Scientist: Which surface of the target does the binder cover? The target is a PemK/MazF family toxin from Methylocystaceae, and the binder is a 63-residue minibinder.
Target sequence: MTRYAPGDVVVVPFPYSDRFAEKRRPALVVSNDEVMSAGFLWLVMITTAQNSGMEQDIIIEDLSAAGLSRPSIVRPVKIANVEPSRIVRRAGRLGAEQAEAVFAAVRSFIGRDRPKPRKGAS
Starting binder sequence: MSEKDKEAIKKYKEIIKKNPELAYQVSNYKMVDYLYDKGIITEEEAEVFESILDILAKYLGMN

A model of the two together, with the target as the first chain:
């Protein structure tokens, strides 16, 4: 099984749809080896810069290192979970400084205020 | 990774198999609460998704 590390830029089928019509999209691996060994990856979706508008978006500085040819952003609020076998290929890597910025944004987004989402239950 | 975490991942995979779109919606605790409030997921499923977010927070970043 090909192993992926945090900071890797990968190509993944997207979206999951009932019609199984899929496009291949770039995404950033944000989960570590422990999660991958359990058969699971966390990805943050990458999209073109013209889709920008989210405060936490990170503009990719070194497109060549990331294996990308168009101005692109990493969007920390667009997290996806896939099995590693869904990955089409590794395209490149995000620079370490930008990768850490994405990891921090994801931590902030998912763990804000450490509240338990209330069951609501009514 | 604990056995509790592994069990949560197993349950998560079963939920996603039934409804693959949820793999793109479980992004933060607020979204889980929204999905529950709208009746899209059960309370049991919401607890699984919260556990998955806990796992992400624990294992996020460098190896």
């Amino acid at each position: 099984m090909t192993r992926y590390a945090p900071g890797d830029v990968v190509v993944v089928p997207f979206p999951y749809s009932d019609r199984f019509a899929e496009k291949r999209r770039p995404a950033l691996v944000v989960s570590n080896d422990e999660v991958m060994s359990a058969g699971f990856l966390w990805l943050v979706m990458i999209t073109t810069a013209q889709n920008s508008g989210m405060e936490q978006d990170i503009i990719i500085e070194d497109l060549s290192a990331a294996g990308l040819s168009r101005p692109s952003i990493v969007r920390p609020v667009k997290i996806a979970n896939v099995e590693p076998s869904r990955i089409v290929r590794r395209a490149g890597r995000l620079g370490a400084e930008q990768a850490e910025a994405v990891f921090a944004a994801v931590r902030s987004f998912i763990g804000r205020d450490r509240p338990k989402p209330r069951k609501g239950a009514s | 990774m604990s056995e509790k975490d592994k069990e949560a991942i197993k349950k998560y995979k079963e939920i996603i198999k039934k409804n693959p779109e949820l793999a793109y919606q479980v992004s933060n605790y607020k979204m889980v609460d929204y999905l529950y409030d709208k009746g899209i997921i059960t309370e049991e499923e919401a607890e699984v998704f919260e556990s998955i977010l806990d796992i992400l927070a624990k294992y996020l970043g460098m190896n």

Colleague: It covers a mostly greasy patch with charged edges. The target's Phe40, Trp42, Ile79 and Ala80 form one part, and its Val30, Phe103, Val106, Phe109 and Ile110 another. Around them lie the target's Glu34, Arg107, Lys116 and Arg118. In the starting design, the binder's Leu56 packs on Trp42 and Ile110, its Leu60 sits against Val30, Phe103, Val106 and Arg107, and the backbone of its Gly61 pairs with that of Val30. Structures and binding changes alike are computed, by a model that scores predicted interfaces, and not measured.

Scientist: Trial 1 puts asparagine in place of Ser27, tyrosine in place of Glu50 and leucine in place of Ala57. What happens?

Colleague: The trio is predicted to bind more tightly, and becomes the baseline. Ser27, in a loop, only packs on the target's Phe109, whereas Asn27's side chain hydrogen-bonds to the backbone of Val77. On helix 4, Glu50 has little contact, but Tyr50 packs on Pro115 and Arg118 and hydrogen-bonds to Arg118. Ala57 touches nothing steadily, while Leu57 packs on Arg107 and Ile110. Larger side chains probably help fill the greasy surface, though the three effects can't be separated.

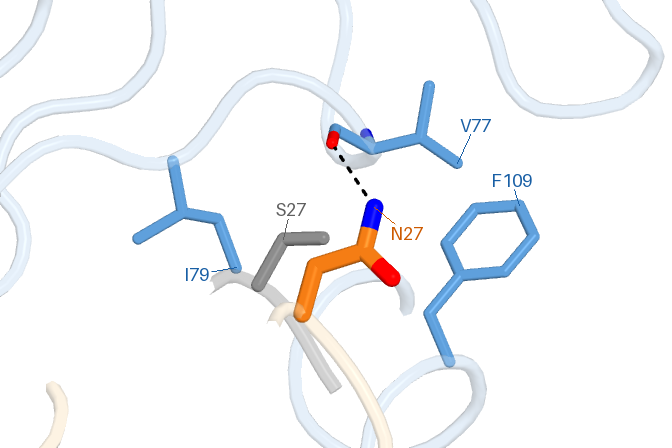
Close-up of asparagine in place of Ser27 near the target's Val77, Ile79 and Phe109; old side chain gray, new one orange, target residues blue. Throughout, dashed lines are the polar contacts of just the one model drawn; only those that persist from model to model count as bonds in the text.

Scientist: Trial 2 tests methionine in place of Tyr29 and isoleucine in place of Leu60.

Colleague: The predicted effect is strongly negative, so the baseline stands. Tyr29, at helix 3, packs on the target's Ile110 and Gly111 and pairs with Ile110 backbone to backbone. Leu60 packs on Val30, Phe103, Val106 and Arg107. With both changed, the model no longer settles on a binding pose, so there are no new contacts to read and no way to divide the blame.

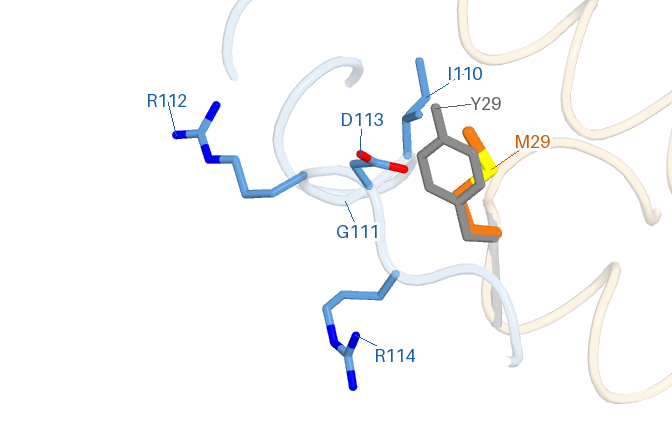
Methionine in place of Tyr29, laid onto the earlier design's pose, near the target's Ile110, Gly111, Arg112, Asp113 and Arg114.

Scientist: Trial 3 has alanine in place of Ile9, asparagine in place of Tyr29 and lysine in place of Leu60.

Colleague: This combination is heavily disfavored by the calculation and is dropped. Ile9, on helix 1, packs on the target's Phe40; Tyr29 and Leu60 have the roles just described. Again no reliable pose emerges. All three substitutions remove greasy or aromatic surface, which may be why, but the trial can't say which matters most.

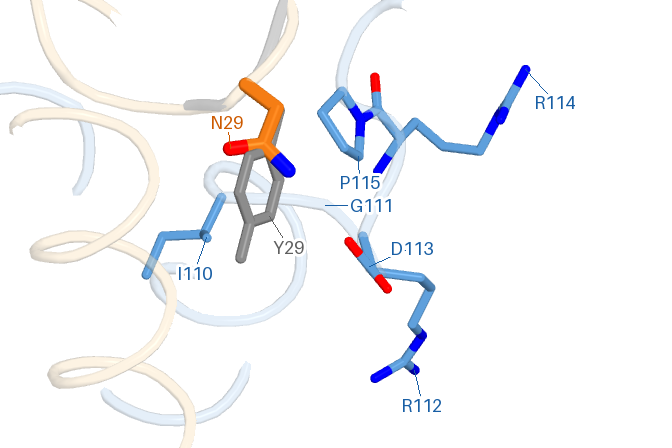
Asparagine in place of Tyr29, laid onto the earlier design's pose, near the target's Ile110, Gly111, Arg112, Asp113, Arg114 and Pro115.

Scientist: In trial 4, histidine stands in place of Lys13 and tryptophan in place of Tyr36. Does the pair do anything?

Colleague: It is superior by the score and becomes the baseline. Lys13, on helix 1, packs on the target's Phe40 and forms a salt bridge with Glu83. His13 gives up that bridge, keeps Phe40, and both packs on and hydrogen-bonds to Asn81. Trp36, on helix 3, rests on Arg118 just as Tyr36 did. The aromatic, polar histidine may suit Phe40 beside Asn81, but the pair was changed together.

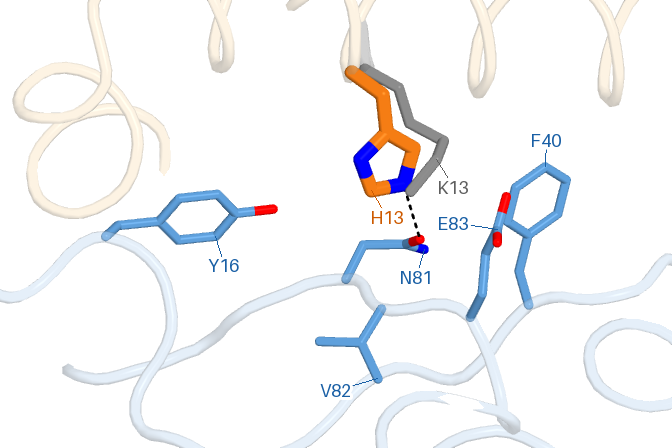
Close-up of histidine in place of Lys13 near the target's Tyr16, Phe40, Asn81, Val82 and Glu83.

Scientist: Trial 5 combines tryptophan in place of Asp37, valine in place of Leu60 and alanine in place of Met62.

Colleague: It is predicted to bind more weakly, and the baseline is kept. Asp37 forms a salt bridge with the target's Arg118; Trp37 finds no lasting partner. Val60 still packs on Phe103 and Arg107, and its backbone bonds to Arg107, but contact with Val30 and Val106 goes. Met62 had only slight contact, and Ala62 has none. Lost charge pairing and lost greasy contact are both plausible causes.

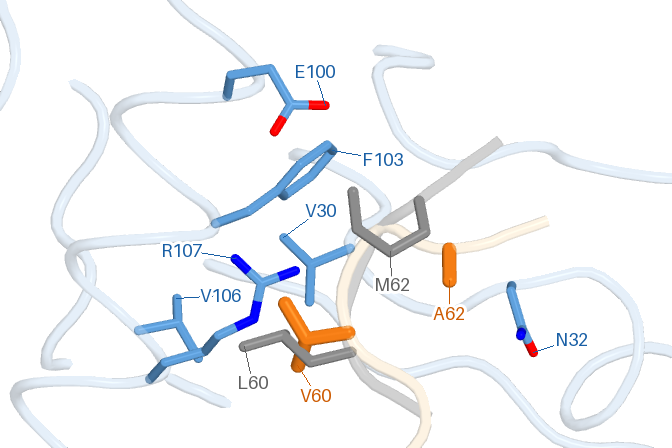
Close-up of valine in place of Leu60 and alanine in place of Met62 near the target's Val30, Asn32, Glu100, Phe103, Val106 and Arg107.

Scientist: Trial 6 is a single substitution, tyrosine in place of Met62.

Colleague: It is tolerated, with essentially no predicted change, and is not carried forward. Met62, near the binder's tail, grazes the target's Pro6, Glu100 and Phe103. Tyr62 packs firmly on the same three. The added contact looks useful, yet the score doesn't reward it here, and the contacts don't say why.

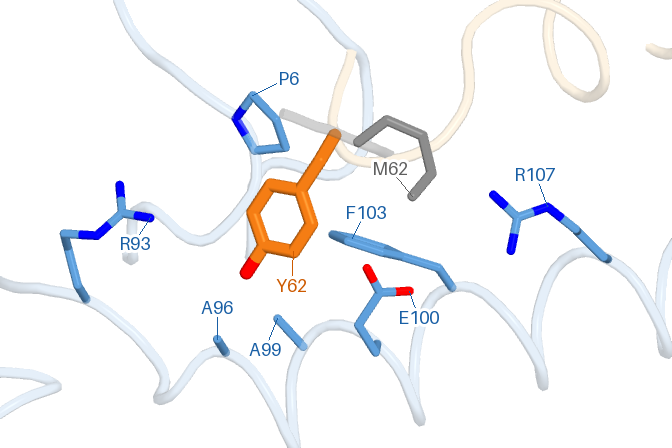
Close-up of tyrosine in place of Met62 near the target's Pro6, Arg93, Ala96, Ala99, Glu100, Phe103 and Arg107.

Scientist: Trial 7 is also a single substitution: valine in place of Ala23.

Colleague: It is favored by the calculation and joins the baseline. Ala23, on helix 2, packs on the target's Tyr16; Val23 keeps that and reaches Ala80 too. The side chain of the binder's Tyr12 also gains a hydrogen bond to the backbone of Asn81, although Ile52 loses Trp42. A slightly larger greasy side chain probably covers this spot better, and here the gain belongs to one substitution.

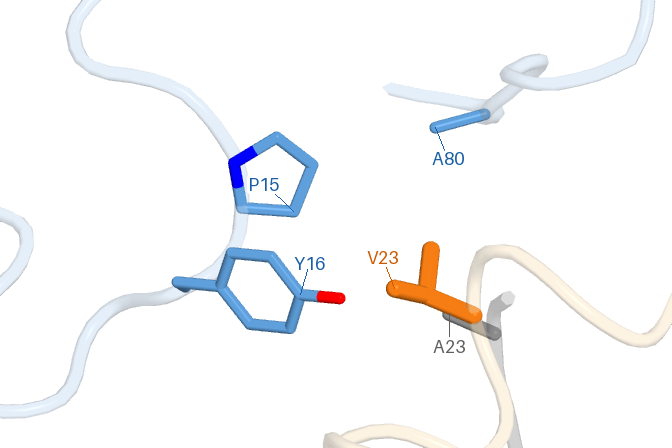
Close-up of valine in place of Ala23 near the target's Pro15, Tyr16 and Ala80.

Scientist: Trial 8 goes bigger at that position, with tyrosine in place of Val23, plus phenylalanine in place of Tyr29.

Colleague: The pair is inferior by the score, so Val23 and Tyr29 stay. Tyr23 adds Pro15 to its contacts and hydrogen-bonds through its side chain to the backbone of the target's Asn81, but Tyr12 loses its own bond there. Phe29 keeps the backbone pairing with Ile110 and most of the packing. One bond may simply replace another, which would explain the lack of gain but not the loss.

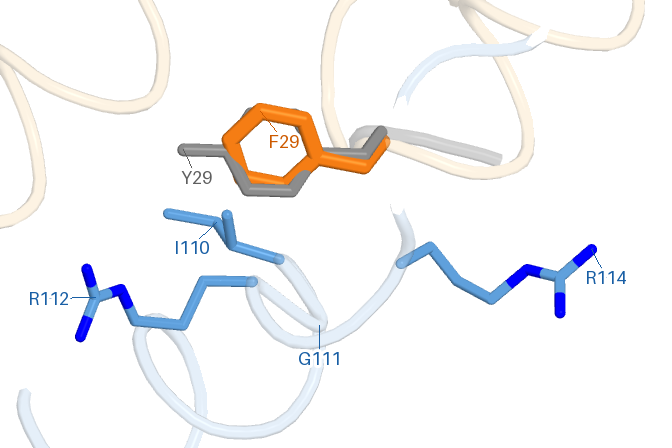
Close-up of phenylalanine in place of Tyr29 near the target's Ile110, Gly111, Arg112 and Arg114.

Scientist: Trial 9 places isoleucine in place of Tyr24 and leucine in place of Gly61.

Colleague: It is predicted to be severely damaging, and the baseline holds. Tyr24, on helix 2, packs on the target's Phe14 and Lys78, while Gly61 pairs with Val30 backbone to backbone. The altered design has no dependable pose. Losing an aromatic ring and crowding a glycine are both possible reasons, and the trial doesn't separate them.

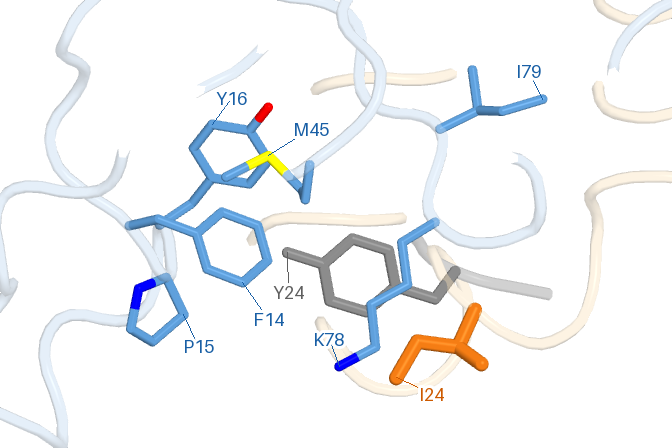
Close-up of isoleucine in place of Tyr24 near the target's Phe14, Pro15, Tyr16, Met45, Lys78 and Ile79.

Scientist: Trial 10 has leucine in place of Asn27 and aspartate in place of Glu43.

Colleague: It is predicted to bind far more weakly and is set aside. Leu27 still packs on the target's Phe109 but can't make Asn27's hydrogen bond to the backbone of Val77. Position 43 grazes Lys119 either way. Tyr12's bond to Asn81 and Tyr29's backbone pairing with Ile110 also vanish, despite a new salt bridge from Glu47 to Arg118. Leucine's lack of polarity is the likelier problem.

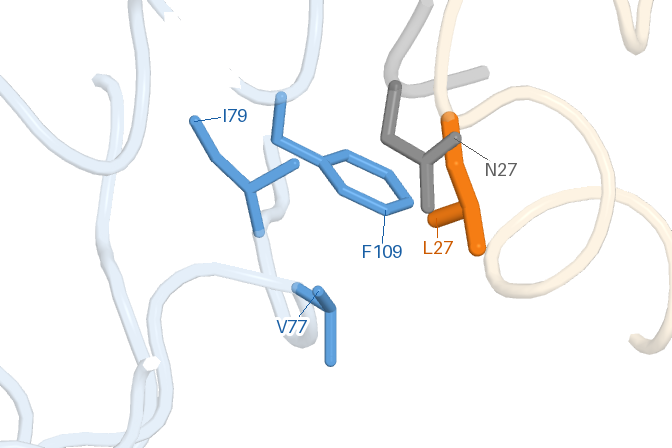
Close-up of leucine in place of Asn27 near the target's Val77, Ile79 and Phe109.

Scientist: Trial 11 changes only the neighboring residue, with arginine in place of Asn28.

Colleague: The predicted effect is strongly negative, and Asn28 remains. Asn28 packs on the target's Phe109 and Ile110, whereas Arg28 keeps no steady contact. The whole pose shifts, and Tyr12, Val23 and Tyr24 each lose a contact. A long, charged side chain probably fits poorly against those greasy residues.

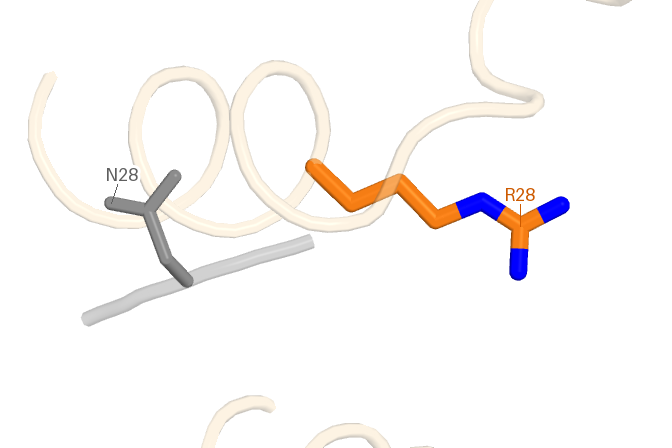
Arginine in place of Asn28, with the old binder laid onto the new pose; no target residue is close enough to be drawn.

Scientist: Trial 12 puts tryptophan in place of Tyr24 and valine in place of Leu60.

Colleague: It is strongly disfavored by the calculation, and the baseline stays. That is surprising from the contacts: Trp24 keeps the target's Phe14 and Lys78 and adds Met45, Ile79 and Ala80, while Val60 keeps all of Leu60's partners. Elsewhere, Lys6 loses Ala38 and Trp36 loses Lys119. Those small losses don't account for so large a drop.

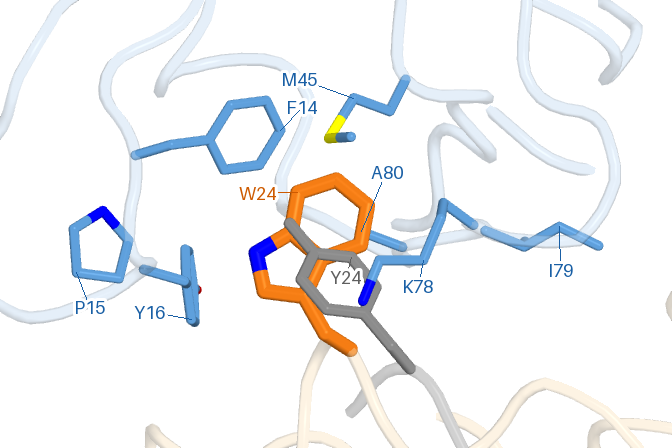
Close-up of tryptophan in place of Tyr24 near the target's Phe14, Pro15, Tyr16, Met45, Lys78, Ile79 and Ala80.

Scientist: Trial 13 tests methionine in place of Glu47 and glutamine in place of Leu60.

Colleague: It is predicted to bind much more weakly, so neither is kept. Met47 gains the target's Pro117, where Glu47 had no steady contact. Gln60 hydrogen-bonds to Arg107 but no longer packs on Val30, and Tyr12's bond to Asn81 disappears. A polar side chain in a mostly greasy pocket is a reasonable suspect, though not an isolated one.

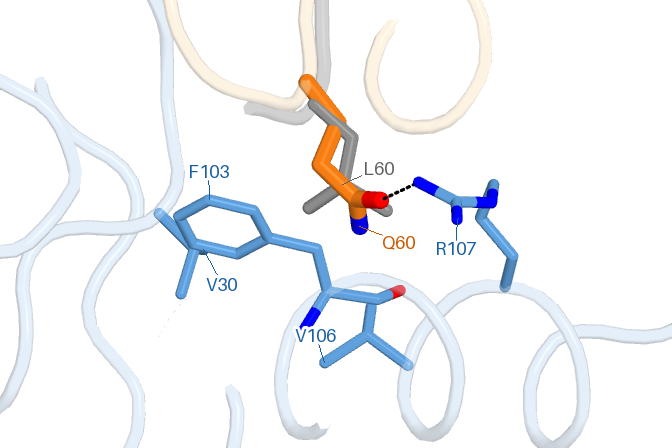
Close-up of glutamine in place of Leu60 near the target's Val30, Phe103, Val106 and Arg107.

Scientist: Trial 14 returns to tyrosine in place of Met62, now with arginine in place of Lys10.

Colleague: Together they are predicted to be advantageous, and both enter the baseline. Position 10 merely brushes the target's Phe40 before and after. Met62 now only grazes Asn32, while Tyr62 packs on Pro6, Glu100 and Phe103. The aromatic contact may contribute, but tyrosine alone made no difference on an earlier baseline, so the credit stays open.

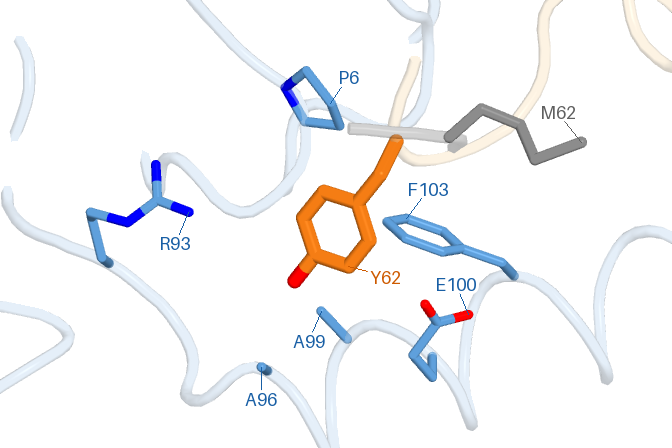
Close-up of tyrosine in place of Met62 near the target's Pro6, Arg93, Ala96, Ala99, Glu100 and Phe103.

Scientist: Trial 15 is lysine in place of Asn27, alone.

Colleague: It is predicted to be highly damaging, and Asn27 stays. Asn27's bond to the backbone of the target's Val77 and its packing on Phe109 have no readable replacement, because the model finds no trustworthy pose. Lysine's length and charge probably don't suit this spot, and nothing else changed.

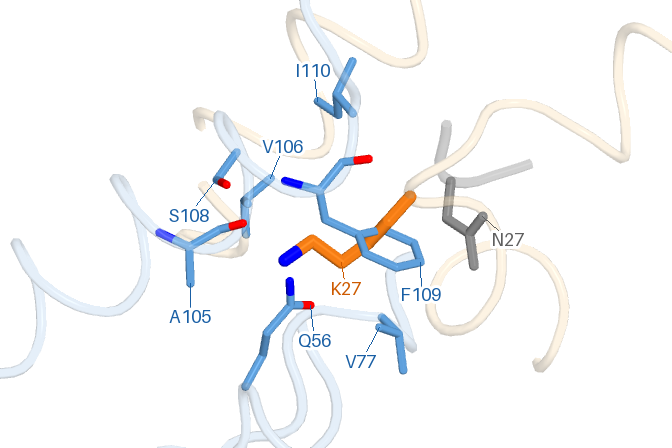
Lysine in place of Asn27, laid onto the earlier design's pose, near the target's Gln56, Val77, Ala105, Val106, Ser108, Phe109 and Ile110.

Scientist: Trial 16 pairs tryptophan in place of Ala46 with lysine in place of Ser51.

Colleague: The score barely moves, so the pair is tolerated but not adopted. On helix 4, Trp46 picks up the target's Pro117, where Ala46 touched nothing, and position 51 has no steady contact either way. One extra contact at the rim apparently adds little.

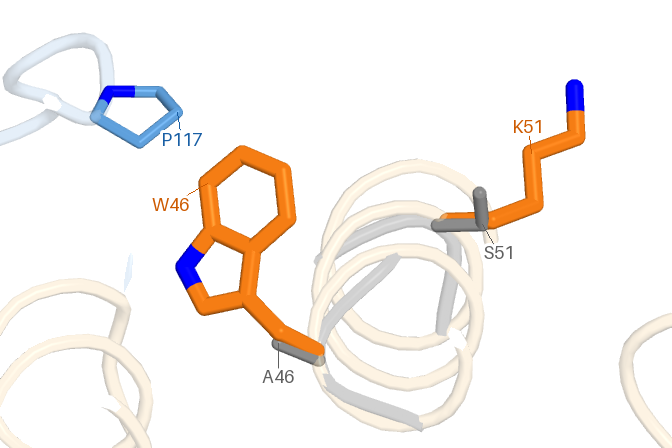
Close-up of tryptophan in place of Ala46 and lysine in place of Ser51 near the target's Pro117.

Scientist: Trial 17 trims the core, with methionine in place of Ile16 and valine in place of Leu56.

Colleague: The pair is far inferior by the score, and the baseline is unchanged. Ile16 packs on the target's Tyr16, and Leu56 on Trp42, Ile79 and Ile110. The variant yields no clear pose. Valine's smaller size may leave Leu56's site underfilled, but methionine could share the blame.

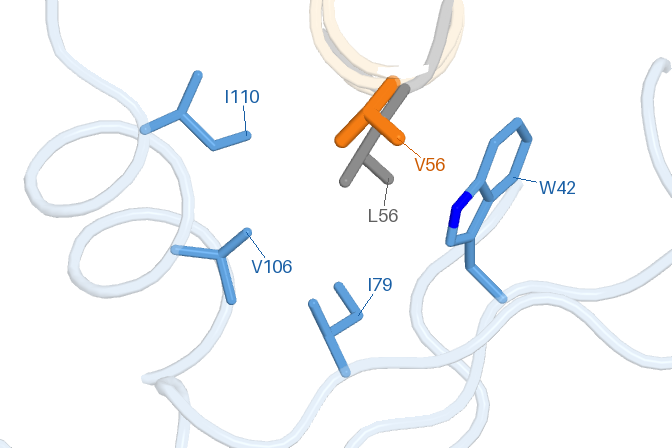
Valine in place of Leu56, laid onto the earlier design's pose, near the target's Trp42, Ile79, Val106 and Ile110.

Scientist: Trial 18 uses serine in place of both Asn27 and Gly61.

Colleague: The prediction is much weaker binding, and both originals stay. Ser27 keeps the target's Phe109 but loses the bond to Val77's backbone. Ser61 preserves the backbone pairing with Val30 and even adds Phe103. The missing bond at position 27 is the clearest loss, though serine at 61 isn't cleared.

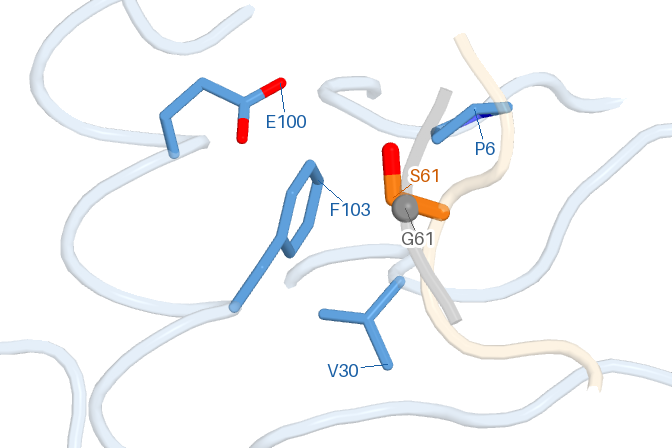
Close-up of serine in place of Gly61 near the target's Pro6, Val30, Glu100 and Phe103.

Scientist: Trial 19 has lysine in place of Glu21 and glutamate in place of Asp37.

Colleague: The pair is predicted to bind more tightly and is carried forward. Neither new side chain has a steady target contact; Asp37 had only grazed Lys116. The binder's Asn63 now packs on the target's Asp33, but that hardly explains the gain.

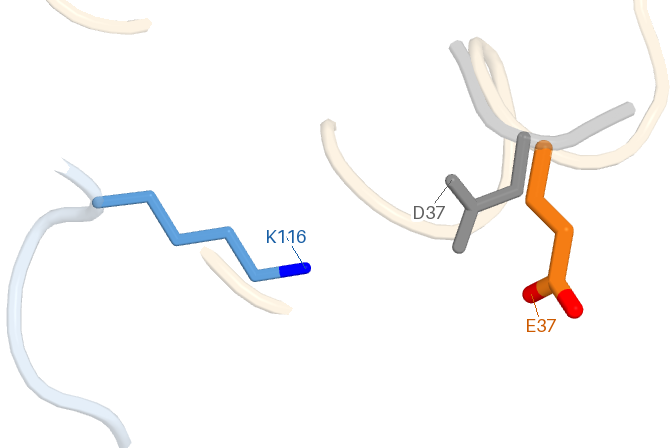
Close-up of glutamate in place of Asp37 near the target's Lys116.

Scientist: Which design is the overall best?

Colleague: The one from trial 19, which is predicted to bind far more tightly than the starting design, with a confidently modelled interface. Whether it binds in reality is unknown.
Final binder sequence: MSEKDKEAIRKYHEIIKKNPKLVYQVNNYKMVDYLWEKGIITEEEAEVFYSILDILLKYLGYN

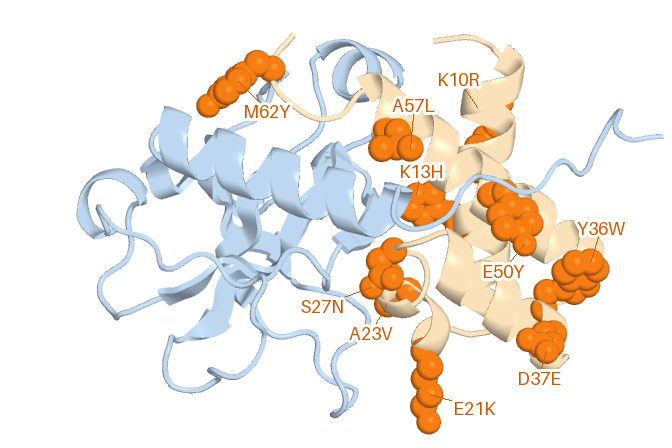
The whole final complex, target pale blue and binder pale orange, with side chains that differ from the start as orange spheres.

Scientist: So what does this target want from a binder?

Colleague: The predictions favor greasy side chains over the greasy patch. Leu56 covers the target's Trp42, Ile79 and Ile110, and Leu60 covers Val30, Phe103, Val106 and Arg107. Isoleucine, valine, lysine and glutamine at 60 all appear in weaker-scoring designs, though never alone. Valine suits position 23, while tyrosine there scored worse in company.

Position 27 calls for a small polar side chain that can reach the backbone of Val77. Asparagine does; serine and leucine lose the bond, and lysine fails on its own. Beside it, Asn28 should stay compact and uncharged, since arginine alone is predicted to be very damaging.

Aromatic residues look right at 24 and 29, but the replacements there were always tested with others, and even tryptophan at 24 came with a large loss. Gly61, whose backbone pairs with Val30, is best left alone on the same cautious grounds. Histidine at 13 and tyrosine at 62 are reasonable choices with unproven individual credit.

Above all, avoid long charged side chains against Phe109, and don't count contacts alone: several substitutions here gain contacts without any predicted benefit.